Substitutions in a minibinder against the protease Prp

The target is the ribosomal processing cysteine protease Prp from Pseudothermotoga.

Target sequence: MIKASFASTNGHYVSFSFEGHSGLDVKGKDIVCAAVSTLAQHTARMLEKRCGAIVEKKRARLTVQIPCPSELSDFLVEELHESVEDIRSQYPRNLSVEVKVNEDRHTVVRS

Starting binder: MSDEELKERPSPASRALARLILEEGYVVQSIFDEDYDDDDWNAFRELTDKLVNGEITPVEMLEALAER

Structure prediction before any mutation:
């Protein structure tokens, strides 16, 4: 299963990540993994070039941070989010989507 | 119209790629594959840049990726 996570703060997307488990045993190929990977990588590259996003690729994990959200970055991430939701609607057992809406710090006590 | 022209700008190339994969059955390496390495990552980024610049089509990109 692929897990897509989107985070927003004060009405702007600030990050997203994709994480999955490798080891598909099915003959033929997993077109859902291919489609989601392609969406995520293309959007990450556009955000990196156009919006100053910080892209980190790890084993089976892609993370994008957007330190300076803009109208363009929100548009690109919303396009990604909608495309991922469309895939999830067709393949609900292969893809999950989480959205985390953060507000300014109101519960954390620091030492 | 200018508004309609703005809506038609080619920002959603990723949607075209994903649609082709799902509808035509292109299977390419993914970031979720255990053997997806830095060379695969860099190749994707280079092909994305070419696609955005109009140097290749979505089909040409997928064919190049599938050969890997």
């Amino acid at each position: 299963m692929i897990k897509a996570s989107f985070a927003s703060t004060n009405g702007h997307y600030v990050s997203f990540s994709f994480e999955g488990h490798s080891g598909l045993d099915v003959k033929g190929k997993d077109i859902v993994c291919a489609a989601v990977s392609t969406l995520a990588q293309h959007t990450a590259r556009m955000l990196e070039k156009r919006c100053g996003a910080i892209v980190e690729k790890k084993r089976a994990r892609l993370t994008v941070q957007i330190p300076c959200p803009s109208e363009l970055s929100d548009f690109l991430v919303e396009e990604l989010h909608e495309s991922v939701e469309d895939i999830r609607s067709q393949y609900p057992r292969n893809l999950s989507v989480e959205v985390k809406v953060n507000e300014d710090r109101h519960t954390v006590v620091r030492s | 119209m200018s508004d309609e022209e703005l809506k038609e700008r080619p920002s959603p190339a990723s949607r075209a790629l994903a649609r082709l994969i799902l509808e035509e059955g292109y299977v390419v390496q993914s970031i979720f594959d255990e053997d997806y390495d830095d060379d695969d990552w860099n190749a994707f980024r280079e092909l994305t840049d070419k696609l955005v610049n109009g140097e290749i089509t979505p089909v040409e990109m997928l064919e190049a990726l599938a050969e890997r």

Every structure and outcome here comes from a prediction model, and nothing was measured.

Once the binder's isoleucine 21 is changed to leucine and phenylalanine 32 to tyrosine, the predicted interaction weakens. Leu21 keeps the same neighbors on the target, while Tyr32 loses the target's Phe18 and Val36 and gains Ala60. The hydroxyl may fit poorly in this largely nonpolar pocket, though either substitution could be responsible. The starting design remains the parent.

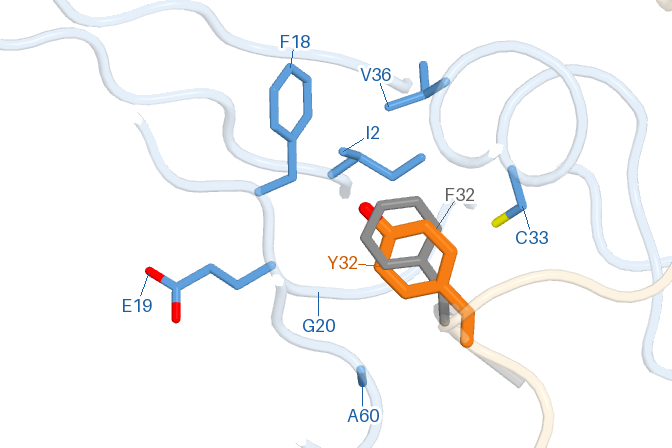
Phenylalanine 32 to tyrosine near the target's Phe18, Val36 and Ala60, with the old side chain gray, the new one orange and target residues blue. Throughout, dashed lines are the polar contacts of just the one model drawn; the description keeps to bonds found in a majority of the models.

The next variant has serine 14 to glycine and tryptophan 41 to phenylalanine, and its predicted affinity rises. Gly14 only grazes the target's Leu39 and His42, where serine rested. Phe41 keeps the target's Lys57 and Leu62 but gives up Gln41 and Val55. Lost contacts do not explain the gain, but this becomes the parent.

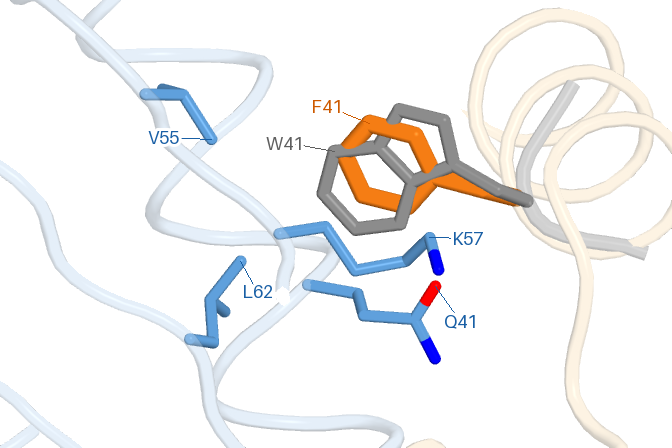
Tryptophan 41 to phenylalanine beside the target's Gln41, Val55, Lys57 and Leu62.

Judged against the parent, isoleucine 31 to arginine with phenylalanine 41 to tyrosine greatly diminishes predicted binding. The model cannot place the binder reliably. Ile31 lay against the target's Ser37, Gln41 and Leu62, and burying a charge there could be costly, although Tyr41 is not ruled out. Both are dropped.

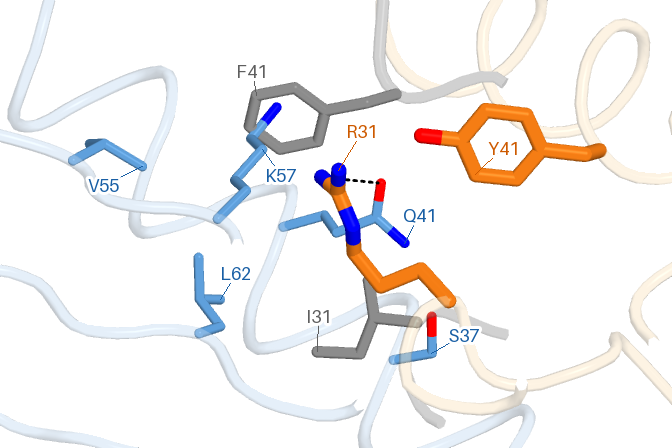
Isoleucine 31 to arginine and phenylalanine 41 to tyrosine near the target's Ser37, Gln41, Lys57 and Leu62.

This step evaluates leucine 22 to arginine and glutamate 34 to isoleucine, and the result is a far looser predicted binder, with no dependable pose. Arginine brings a charge to the target's nonpolar Ile31, Ala35 and Ile87, while isoleucine cannot keep glutamate's salt bridge to the target's Arg59. Either might hurt, and the parent stays.

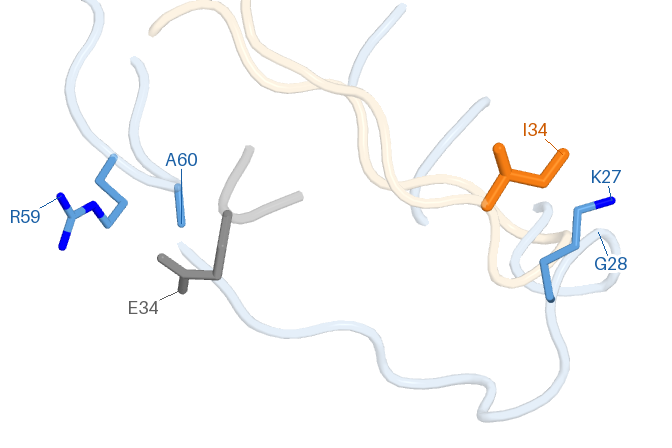
Glutamate 34 to isoleucine, laid onto the earlier pose, near the target's Lys27 and Arg59.

With glutamate 8 to arginine and phenylalanine 41 to tryptophan, the modelled interaction is about unaltered, so neither is kept. Arg8 merely brushes the target's Arg50, and Trp41 regains the target's Gln41 and Val55. Restoring tryptophan at no apparent cost hints that Gly14 contributed to the earlier gain, though Arg8 clouds the comparison.

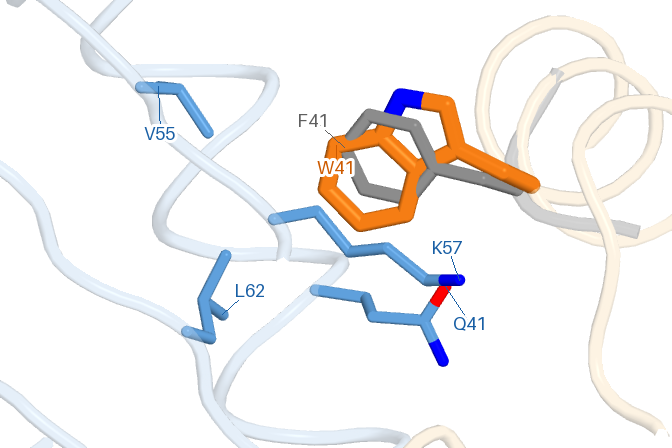
Phenylalanine 41 to tryptophan beside the target's Gln41, Val55, Lys57 and Leu62.

A variant with isoleucine 21 to tyrosine and isoleucine 31 to histidine falls far below the parent in predicted affinity and is discarded. Its position on the target is uncertain. Ile21 fitted against the target's Ala34, Ala35 and Thr38, where a large ring may lack room, and histidine makes position 31 more polar. The two effects cannot be separated.

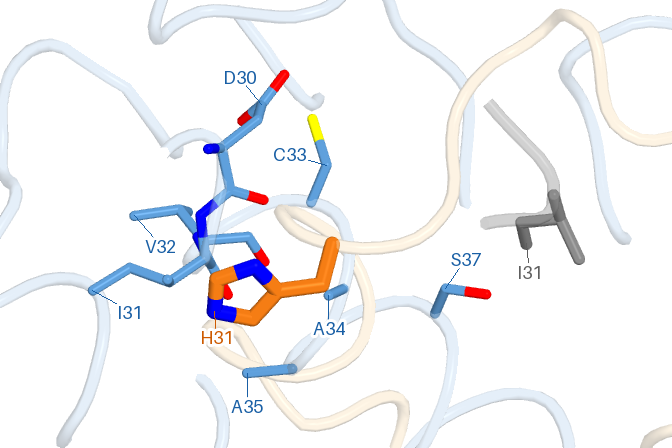
Isoleucine 31 to histidine, laid onto the earlier pose, near the target's Cys33, Ala34 and Ser37.

Compared with the parent, phenylalanine 44 to asparagine makes little difference to predicted binding and is not adopted. The ring covered the target's Thr38, Gln41 and His42, whereas asparagine reaches only Gln41. That extra packing apparently adds little.

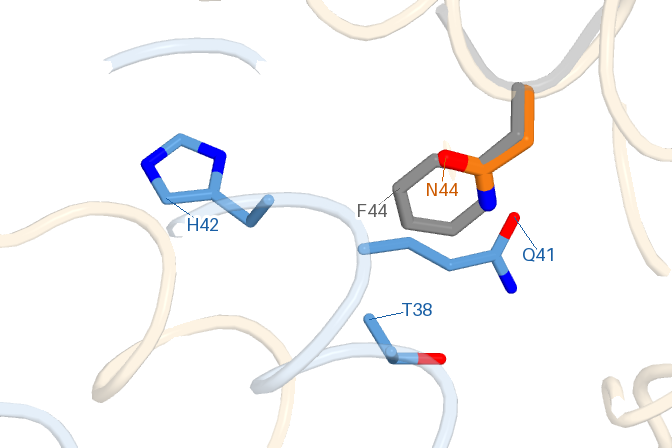
Phenylalanine 44 to asparagine beside the target's Thr38, Gln41 and His42.

Next come arginine 45 to lysine and threonine 48 to serine, giving a tighter predicted binder that becomes the parent. Ser48 hydrogen-bonds to the target's His42, which threonine only leaned on, and the binder's Leu51 now touches that histidine too. Lys45 still sits near the like charge of the target's Arg45 and, in this model, lacks the salt bridge to its Glu48. The hydrogen bond is a plausible cause, but neither substitution is tested alone.

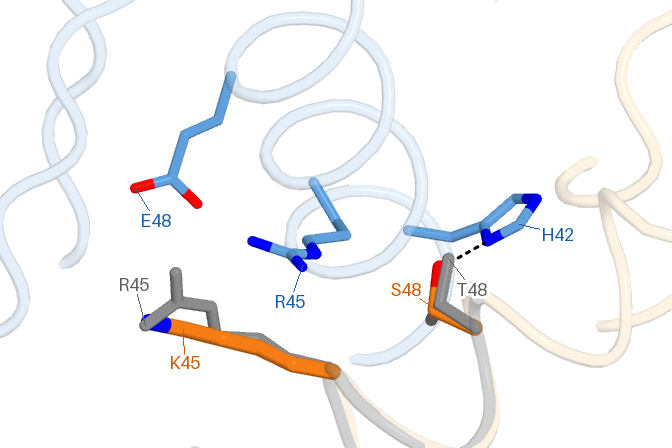
Arginine 45 to lysine and threonine 48 to serine facing the target's His42, Arg45 and Glu48.

Once proline 10 is changed to histidine, the predicted interaction strengthens, and the substitution is carried forward. Proline hardly reached the target's Phe75, whereas histidine rests on its Leu76. The binder's Met1 and Asp3 now engage the target's Arg50, while the binder's Arg15 loses its salt bridges to Glu79 and Glu82. Removing a helix-disrupting proline may let the first helix settle differently along the target.

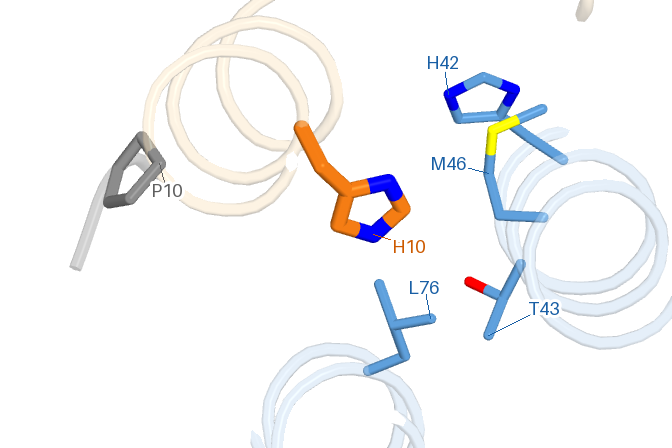
Proline 10 to histidine, with the old binder laid onto the new pose, near the target's His42, Met46 and Leu76.

The following variant carries arginine 15 to tyrosine and aspartate 33 to glutamate, and predicted affinity drops sharply. No trustworthy complex emerges, and the parent stands. Arg15 had only a marginal contact with the target's Glu79, and Asp33 lay against its Lys27. Glutamate preserves the charge, so these contacts offer no clear explanation.

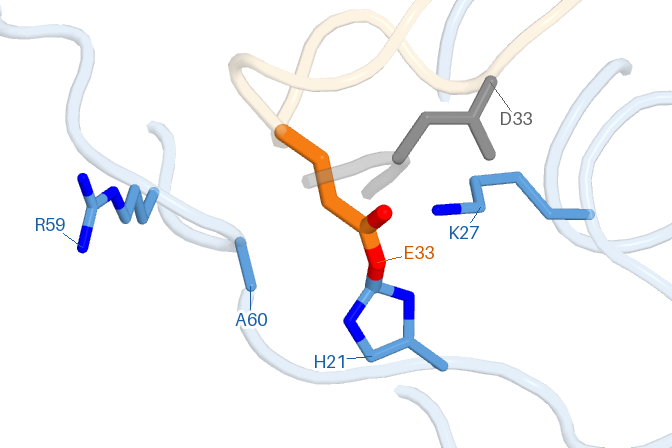
Aspartate 33 to glutamate near the target's His21, Lys27 and Arg59.

Against the parent, leucine 17 to histidine with phenylalanine 41 to tyrosine leaves predicted binding much the same, and neither is retained. His17 still meets the target's Thr38, and Tyr41 keeps the target's Gln41 and Lys57 while losing Leu62. Since tyrosine is tolerated here, Arg31 is the likelier cause of the earlier collapse.

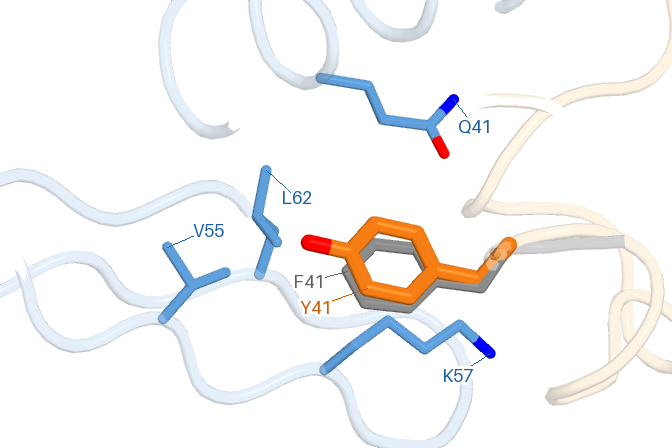
Phenylalanine 41 to tyrosine beside the target's Gln41, Lys57 and Leu62.

Here the substitutions are isoleucine 31 to phenylalanine and phenylalanine 32 to leucine, and the binder is predicted to be about as tight as the parent, which stays. Phe31 keeps the backbone hydrogen bond to the target's Ser37 and spreads onto its Phe18 and Ala40. The smaller Leu32 holds the target's Ile2, Glu19 and Cys33 but releases Phe18 and Val36. Position 31 seems able to take bulk if it is nonpolar.

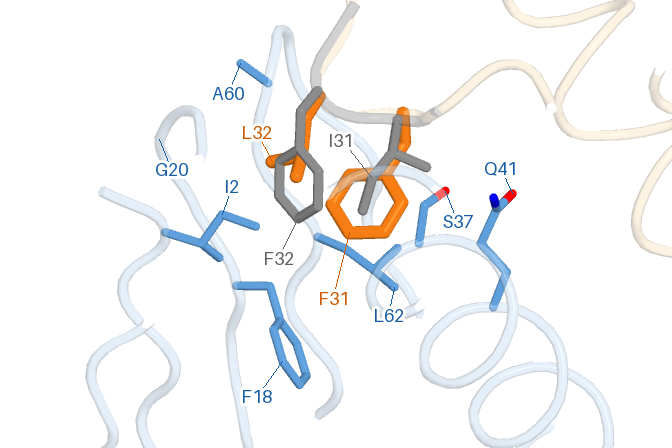
Isoleucine 31 to phenylalanine and phenylalanine 32 to leucine among the target's Ile2, Phe18, Ser37 and Leu62.

When aspartate 33 becomes glycine, the predicted interaction weakens drastically, leaving no credible pose, and the variant is set aside. Aspartate's only target contact was Lys27, which seems too little to explain this. It may instead shape the loop carrying the binder's Ile31 and Phe32, which would also fit the loss in the glutamate variant.

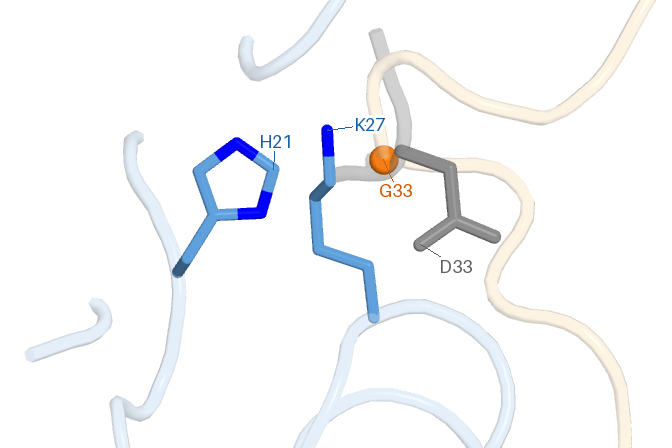
Aspartate 33 to glycine near the target's His21 and Lys27.

A variant with phenylalanine 32 to methionine and phenylalanine 44 to tryptophan has lower predicted affinity and is not kept. Met32 preserves much of the pocket packing but loses the target's Cys33. Trp44 has the same partners as before, while the binder's Tyr36 and Phe41 each lose some packing. Crowding by tryptophan or a poorer fit of methionine could be responsible.

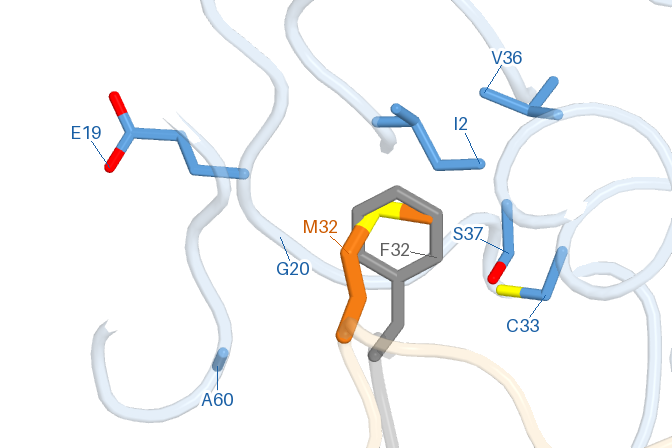
Phenylalanine 32 to methionine among the target's Ile2, Cys33, Val36 and Ser37.

Relative to the parent, methionine 1 to arginine with lysine 7 to glutamine reduces predicted binding, so both are dropped. Met1 made a backbone hydrogen bond to the target's Arg50, and Lys7 lay along its Leu72 and Phe75. Neither replacement holds a steady contact, suggesting that this end of the binder loses its grip.

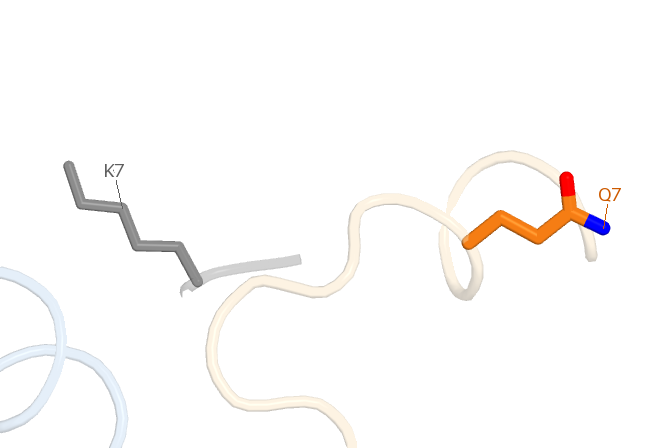
Lysine 7 to glutamine, with the old binder laid onto the new pose and no target residue close enough to draw.

This step tests aspartate 35 to glycine, and the predicted binder is about as tight as the parent, which remains. The salt bridge to the target's Lys27 disappears, as does the binder's Asp33 contact with that lysine. Both look dispensable, supporting the idea that Asp33 matters for loop shape.

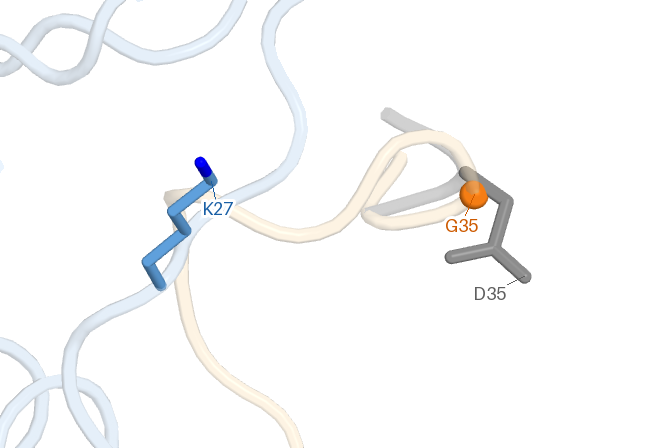
Aspartate 35 to glycine near the target's Lys27.

With leucine 22 to isoleucine, the modelled interaction persists essentially unchanged, and leucine is retained. Isoleucine keeps the target's Ile31 and Ala35 and trades Ile87 for Tyr91. This patch appears to accept either aliphatic shape.

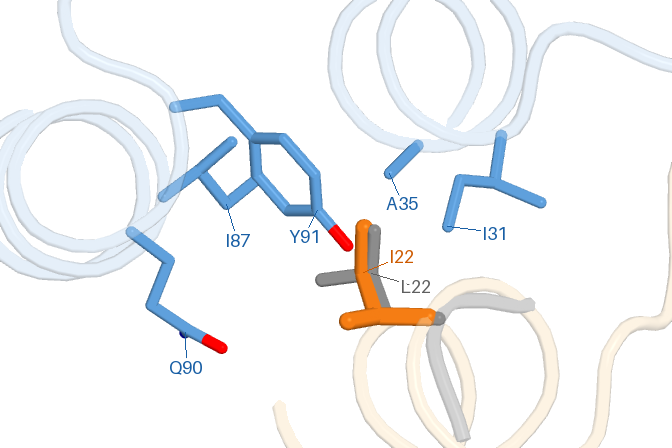
Leucine 22 to isoleucine among the target's Ile31, Ala35, Ile87 and Tyr91.

A variant with phenylalanine 32 to leucine alone roughly matches the parent's predicted affinity and does not replace it. Leucine keeps the target's Ile2, Phe18, Glu19 and Cys33 and the backbone hydrogen bond to His21, while losing Gly20, Val36 and Ser37. An aromatic ring is apparently not essential here.

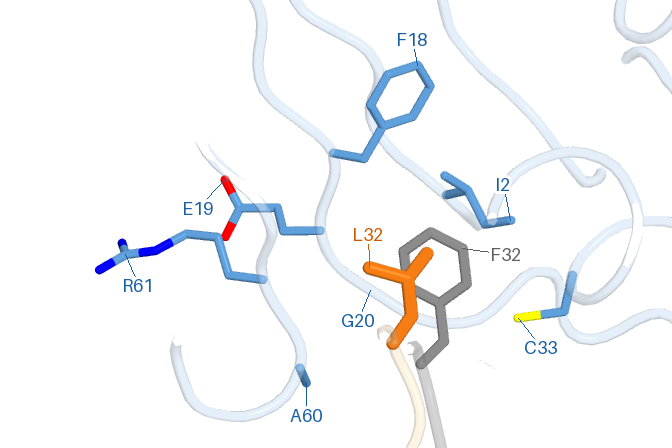
Phenylalanine 32 to leucine among the target's Ile2, Phe18, Glu19 and Cys33.

The best design combines proline 10 to histidine, serine 14 to glycine, tryptophan 41 to phenylalanine, arginine 45 to lysine and threonine 48 to serine. It has a confidently modelled interface and is predicted to bind far better than the start.

Final binder: MSDEELKERHSPAGRALARLILEEGYVVQSIFDEDYDDDDFNAFKELSDKLVNGEITPVEMLEALAER

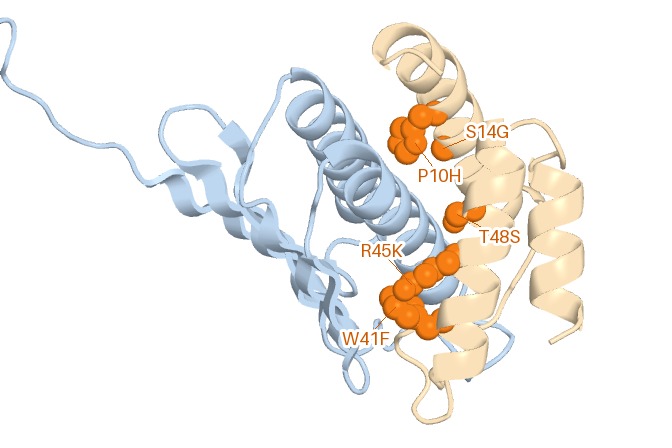
The final complex, with the target pale blue, the binder pale orange and side chains that differ from the start as orange spheres.

The predictions favor a binder whose loop places nonpolar side chains at positions 31 and 32, against the target's Ser37, Leu62, Phe18 and Cys33. Isoleucine followed by phenylalanine or leucine serves, as does phenylalanine followed by leucine, and aspartate should stay at 33. On the first helix, they favor isoleucine at 21 and leucine or isoleucine at 22 for the patch around the target's Ala35, histidine over proline at 10, and keeping Met1 and Lys7. On the second, they favor Ser48 beside the target's His42, tested together with Lys45. Position 41 accepts any of the three aromatics tried, and the binder's Asp35 and Phe44 appear replaceable.

The clearest thing to avoid is glycine at 33. With less certainty, because they came in pairs, the predictions also disfavor charged or polar residues at 31, arginine at 22, tyrosine at 21, tyrosine or methionine at 32, and glutamate at 33.